# Mutational analysis of a minibinder against YopX

The target was YopX protein, possibly a single domain of it. Its site consisted mainly of β-strands bearing aromatic and aliphatic side chains, bordered by acidic residues.

Target sequence: MDTQLCKAKSISSGQWVCGYYVKGLDMYDKEVHLIFEPATIFYSSGETDGFEEIDPKTLCRCTGSHDKNGKLIFENDILNGELYNVVSYGNGENEFLGMNVGWYVQRDNFESWCELNDLEMYEVTGNILDNI

Starting 69-residue minibinder: SKEEKRAILNRGAAQIIKASQEAAENPEDKEIEFRFEKIEEDEEEGITTYNLYITIGDEPTISIIIYKR

Backbone model:
Amino acid sequence: MDTQLCKAKSISSGQWVCGYYVKGLDMYDKEVHLIFEPATIFYSSGETDGFEEIDPKTLCRCTGSHDKNGKLIFENDILNGELYNVVSYGNGENEFLGMNVGWYVQRDNFESWCELNDLEMYEVTGNILDNI
Amino acid sequence: SKEEKRAILNRGAAQIIKASQEAAENPEDKEIEFRFEKIEEDEEEGITTYNLYITIGDEPTISIIIYKR
């Protein structure tokens, strides 16, 4: 079930929140984007009332994998503090790379990649969207 | 406590949302709609109350009450 999780930045606090993403409409047919925090994670946060309105430009999907410290790895996460060692998703349309279907790590100023494997070597140290 | 009640209600909402999204993934390509309606702001308590409406395909709409501080 971890694969259904997303994270994004709360509009009100600017902090990352993690949970189930909902795209819906308000009473004026305006789009609203929310994350509803799961119950088991919610008690540890204590400060969230169970959902937050989020900035959809910061929405990151969960890979279903954990780093060496047991932390969930999300789309756009930066691994091992390296400038562009970045978790990405491929649909297989990039003929140059040929093998980037599913989750992969973009490297070397986006000139190369490897599969998201060998998770014992990886530590999440940030996300490329931290500053937006 | 008040915080425990909100946590319990939000767990319920999260579980209902998860189940609705899973149901919408059925082979018949059921559409899922979420609607939010602000009902009340209690400035003294610092709580805003919403209705969340969930509609999956042609099924009757489900409504739940959620709270935000």

All structures and changes in binding came from computation, not experiment.

## Step 1: Y67→A

Y67→A reduced predicted binding. This third-strand position only grazed target D49 and F51 before and after, so its own contacts did not explain the result. The binder shifted, however, and its I17 left target V22 and F36.

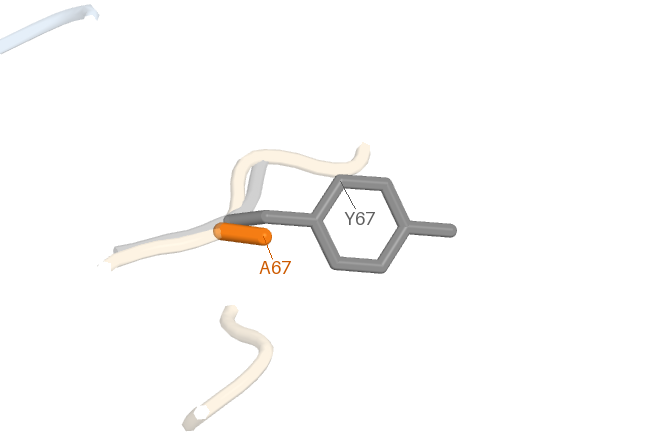
Y67→A is shown with the old side chain gray and the new one orange; target residues, otherwise blue, are too distant to appear. Throughout, dashed lines are the polar contacts of just the one model drawn; the text counts only contacts that most of the models share.

## Step 2: A14→I

A14→I underperformed the starting design in silico. In the binder's helix, alanine lay lightly against target Y20, F36, E37 and P38. Isoleucine made no lasting contact, and binder N10 lost its hydrogen bond to target D49, suggesting that the bulkier residue fitted poorly.

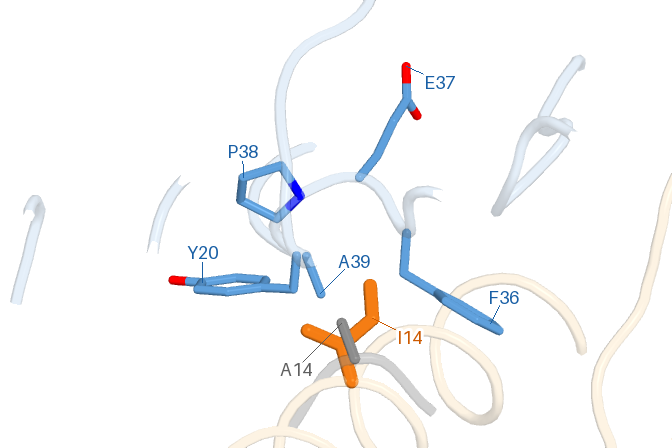
A14→I is shown with target Y20, F36, E37 and P38.

## Step 3: E4→L, I66→M and K68→E

E4→L, I66→M and K68→E were together predicted to be severely damaging, leaving no reliable binding mode. Binder I66 had rested on target F36 and F51, and binder K68 had formed a salt bridge with target E52. Charge reversal beside that acid may have contributed.

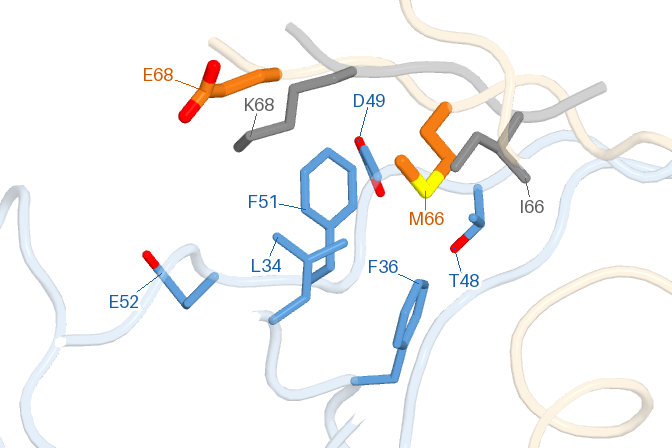
I66→M and K68→E are shown with target F36, F51 and E52.

## Step 4: F36→R and L52→R

With F36→R and L52→R, predicted binding fell sharply, and the binder could not be placed with confidence. Its first-strand F36 had covered target V22, V32, L34 and F36, while its second-strand L52 skirted that patch. Charged side chains probably suited this nonpolar surface poorly.

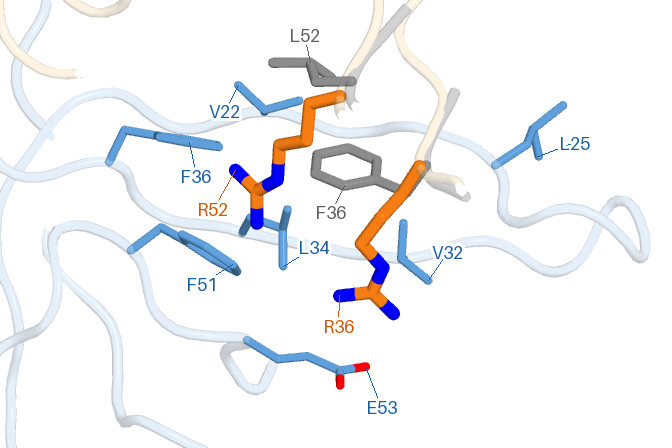
F36→R and L52→R are overlaid on the earlier pose, with target V22, V32, L34 and F36.

## Step 5: I17→N, F34→L and K68→M

The combination of I17→N, F34→L and K68→M greatly underperformed in silico and gave no dependable complex. Binder I17 and F34 had both contacted target V22. Weaker hydrophobic packing there, or removal of the charge paired with target E52, could have been responsible.

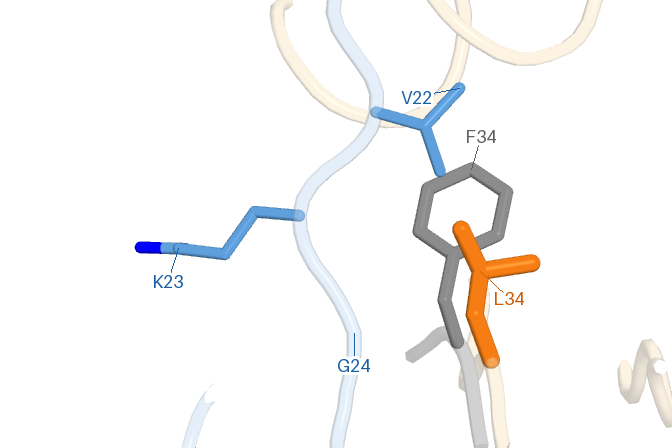
F34→L is shown with target V22, K23 and G24.

## Step 6: E4→K, A7→R and A14→P

E4→K, A7→R and A14→P strongly reduced predicted binding, leaving the binder's placement uncertain. All lay in its helix, where A7 had nestled against target F42 and Y43. Arginine may have crowded those rings, and proline may have disrupted the helix.

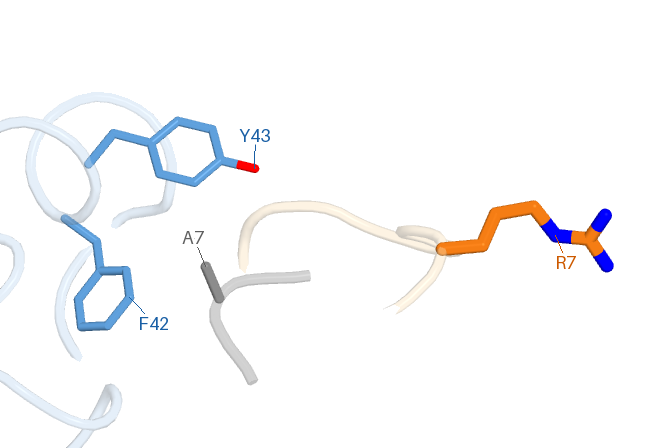
A7→R is overlaid on the earlier pose, with target F42 and Y43.

## Step 7: R11→Q, K18→R and F34→Q

After R11→Q, K18→R and F34→Q, the modelled interface deteriorated severely, with no convincing arrangement remaining. Binder K18 had lain against target M1, Q4 and Y20, and binder F34 against target V22. Losing the aromatic ring was one plausible cause, although it was not isolated.

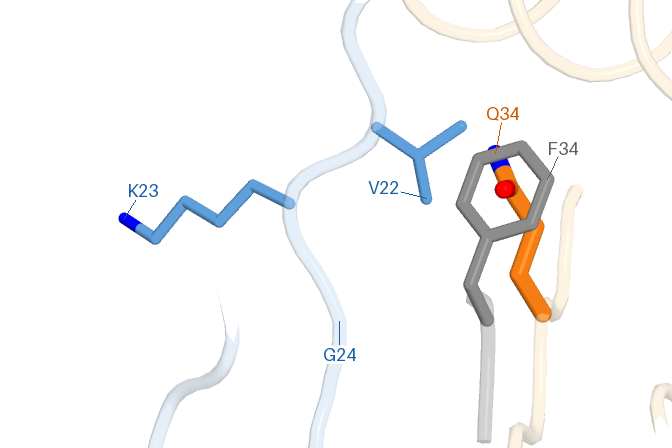
F34→Q is overlaid on the earlier pose, with target V22, K23 and G24.

## Step 8: R6→K, R11→Q and I66→W

R6→K, R11→Q and I66→W were predicted to be highly damaging, and no trustworthy complex emerged. Both helical arginines had been peripheral, whereas binder I66 sat against target F36 and F51. Tryptophan was perhaps too large for that space.

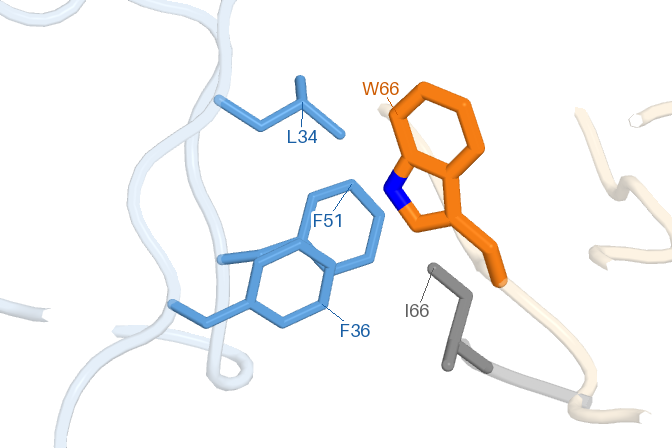
I66→W is overlaid on the earlier pose, with target L34, F36 and F51.

## Step 9: I8→L and R35→A

I8→L with R35→A greatly reduced predicted binding and left the complex ill defined. Binder I8 had made no persistent contact. Binder R35, by contrast, had touched target L25, hydrogen-bonded to the backbone of target D26 and formed a salt bridge with target D29, making its loss the likelier cause.

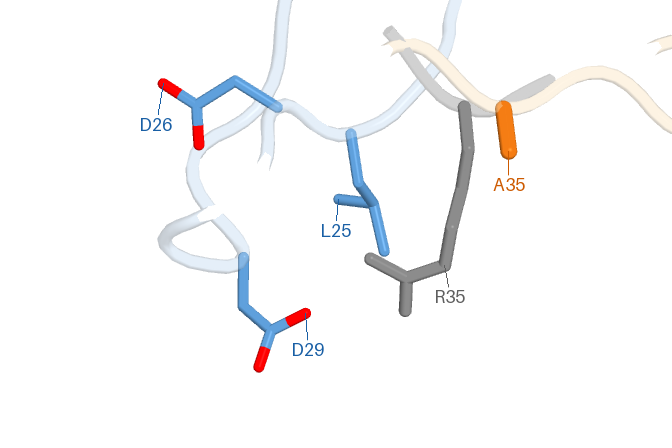
R35→A is shown with target L25, D26 and D29.

## Step 10: I17→V and F34→Y

I17→V with F34→Y outperformed the starting design in silico and became the best design so far. Valine still met target V22 and F36, while tyrosine preserved the packing on target V22 and the backbone hydrogen bond with target L25. Binder K68 gained a salt bridge with target D49. With local contacts unchanged, neither mutation could be singled out.

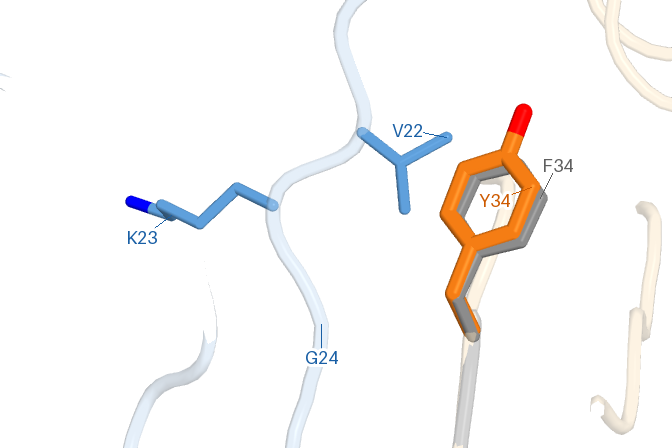
F34→Y is shown with target V22, K23 and G24.

## Step 11: Q21→N

Adding Q21→N improved predicted binding, and the mutation was retained. This helical residue kept its hydrogen bond to the backbone of target Y21, while binder F36 lost contact with target V22. The contacts offered no clear explanation, although a shorter amide may cost less flexibility on binding.

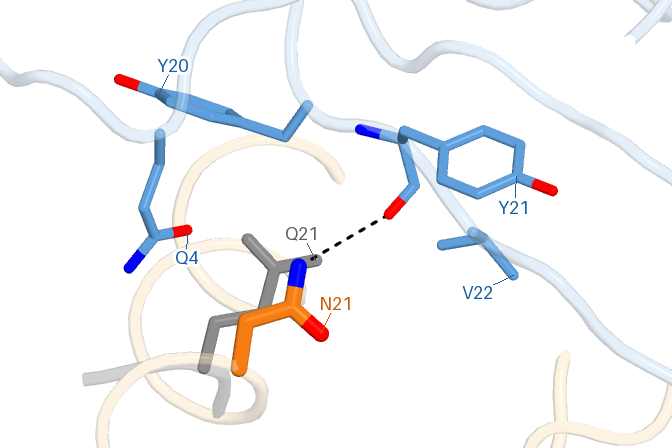
Q21→N is shown with target Q4, Y20, Y21 and V22.

## Step 12: A14→V, F36→L and E40→D

A14→V, F36→L and E40→D were predicted to be advantageous, and all were carried forward. Where alanine had packed only against target F36, valine also reached Y20, E37 and P38. It may have filled a space too small for isoleucine, although step 2 used a different background. Binder L36 kept the backbone bond to target L25 and contacts with target L34 and F51, but lost target V32. Binder position 40 stayed outside the interface. Individual contributions were not separated.

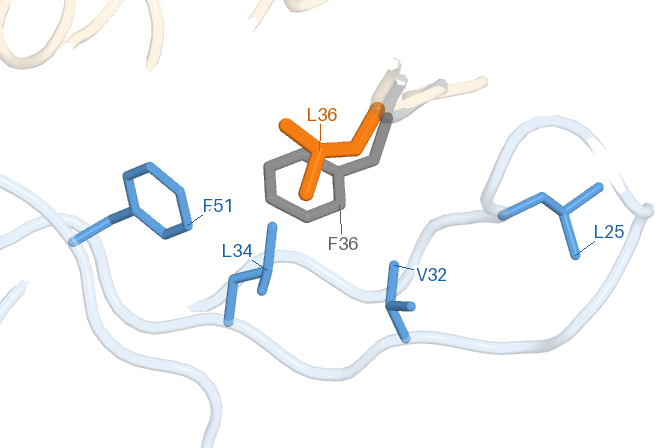
F36→L is shown with target L25, V32, L34 and F51.

## Step 13: I66→T

I66→T underperformed the best design so far in silico. Threonine still touched target F36 and F51 but lost G50. The binder moved, and its K68 exchanged target E52 for E53 as a salt-bridge partner. A smaller, more polar side chain probably anchored the strand less well on the aromatic rings.

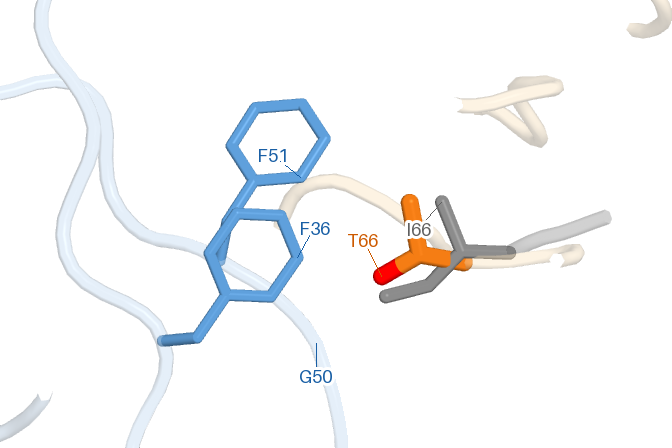
I66→T is shown with target F36, G50 and F51.

## Step 14: N10→Y and E25→Y

The modelled interface deteriorated markedly with N10→Y and E25→Y. Binder Y10 gave up asparagine's hydrogen bond to target D49 for backbone bonds to target E37 and G50 and packing on target F36, G50 and F51. Binder V14 meanwhile lost target F36 and E37, suggesting that the new ring displaced useful contacts. Binder Y25 found no stable partner.

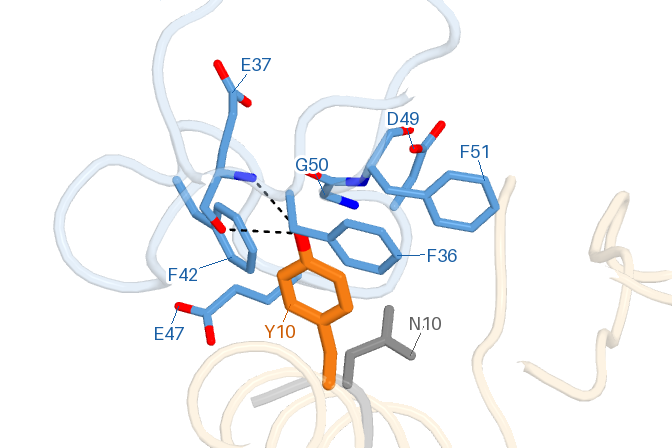
N10→Y is shown with target F36, E37, D49, G50 and F51.

## Step 15: L9→Y and I65→P

L9→Y and I65→P were predicted to be tolerated, with binding essentially unchanged, and were not kept. Neither the helical position 9 nor the third-strand position 65 engaged the target steadily before or after, which may explain why even proline had little effect.

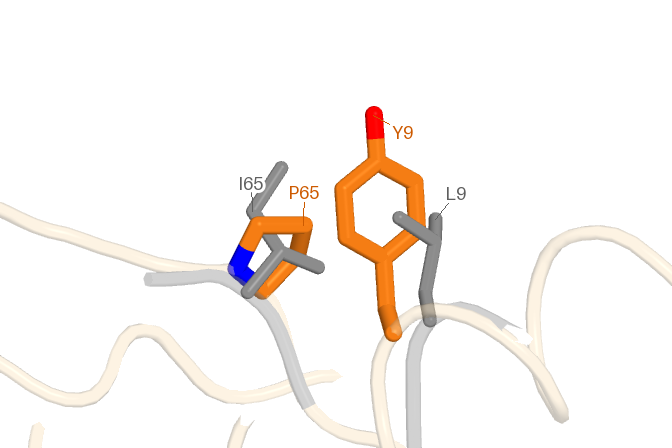
L9→Y and I65→P are shown with no target residue near enough to draw.

## Step 16: E22→Q, Y34→K and Y50→F

E22→Q, Y34→K and Y50→F reduced predicted binding steeply, and no credible docking remained. Binder E22 had hydrogen-bonded to target Q4, while binder Y34 and Y50 had leaned on target V22 and F51, respectively. Lysine was the least conservative replacement and may have been unfavorable near target V22 and K23.

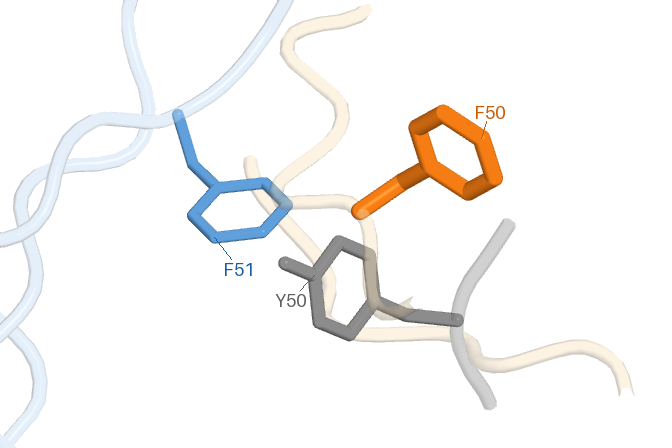
Y50→F is overlaid on the earlier pose, with target F51.

## Step 17: N21→E, E25→N and Y34→S

The variant carrying N21→E, E25→N and Y34→S underperformed by a wide margin in silico. Binder E21 bonded to target Q4 instead of the target Y21 backbone, and binder N25 lost a faint contact with Q4. Serine kept the backbone bond to target L25 but no longer covered target V22. The binder shifted, suggesting that backbone pairing alone could not hold it in place.

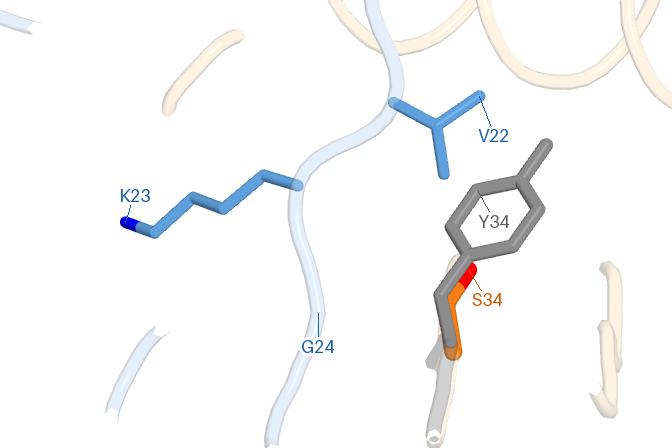
Y34→S is shown with target V22, K23 and G24.

## Final design and target preferences

The overall best design arose in step 12 and carried A14→V, I17→V, Q21→N, F34→Y, F36→L and E40→D. It far outperformed the starting design in silico, with a confidently modelled interface.

Final sequence: SKEEKRAILNRGAVQIVKASNEAAENPEDKEIEYRLEKIDEDEEEGITTYNLYITIGDEPTISIIIYKR

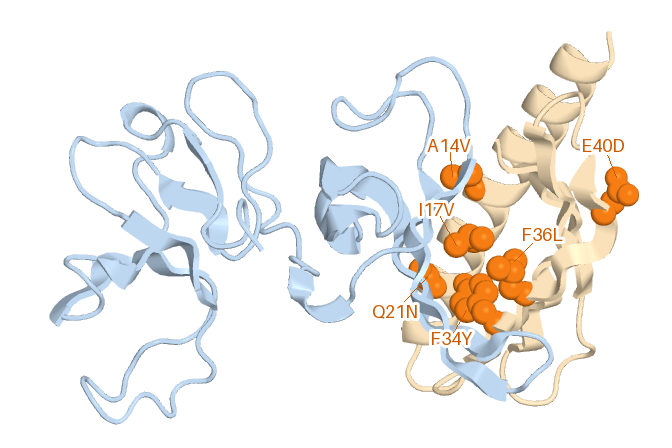
The final complex is shown with the target pale blue, the binder pale orange and the mutated side chains as orange spheres.

Along the binder's helix, the predictions favored compact side chains: valines at 14 and 17 against target F36, and asparagines at 10 and 21 bonding to the backbone of target D49 and Y21. On its first strand, they favored an aromatic residue at 34 over target V22, arginine at 35 beside target D29, and a hydrophobic residue at 36, with backbone pairing to target L25. Binder Y50, L52 and a medium-sized aliphatic residue at 66 covered the target F36 and F51 patch, while binder K68 complemented target E52.

The predictions disfavored charged or polar replacements at binder positions 17, 34, 36 and 66, bulky ones at 10, 14 and 66, loss of positive charge at 35 or 68, and alanine at 67. Most of these preferences were inferred from combined mutations and remain tentative for any single position.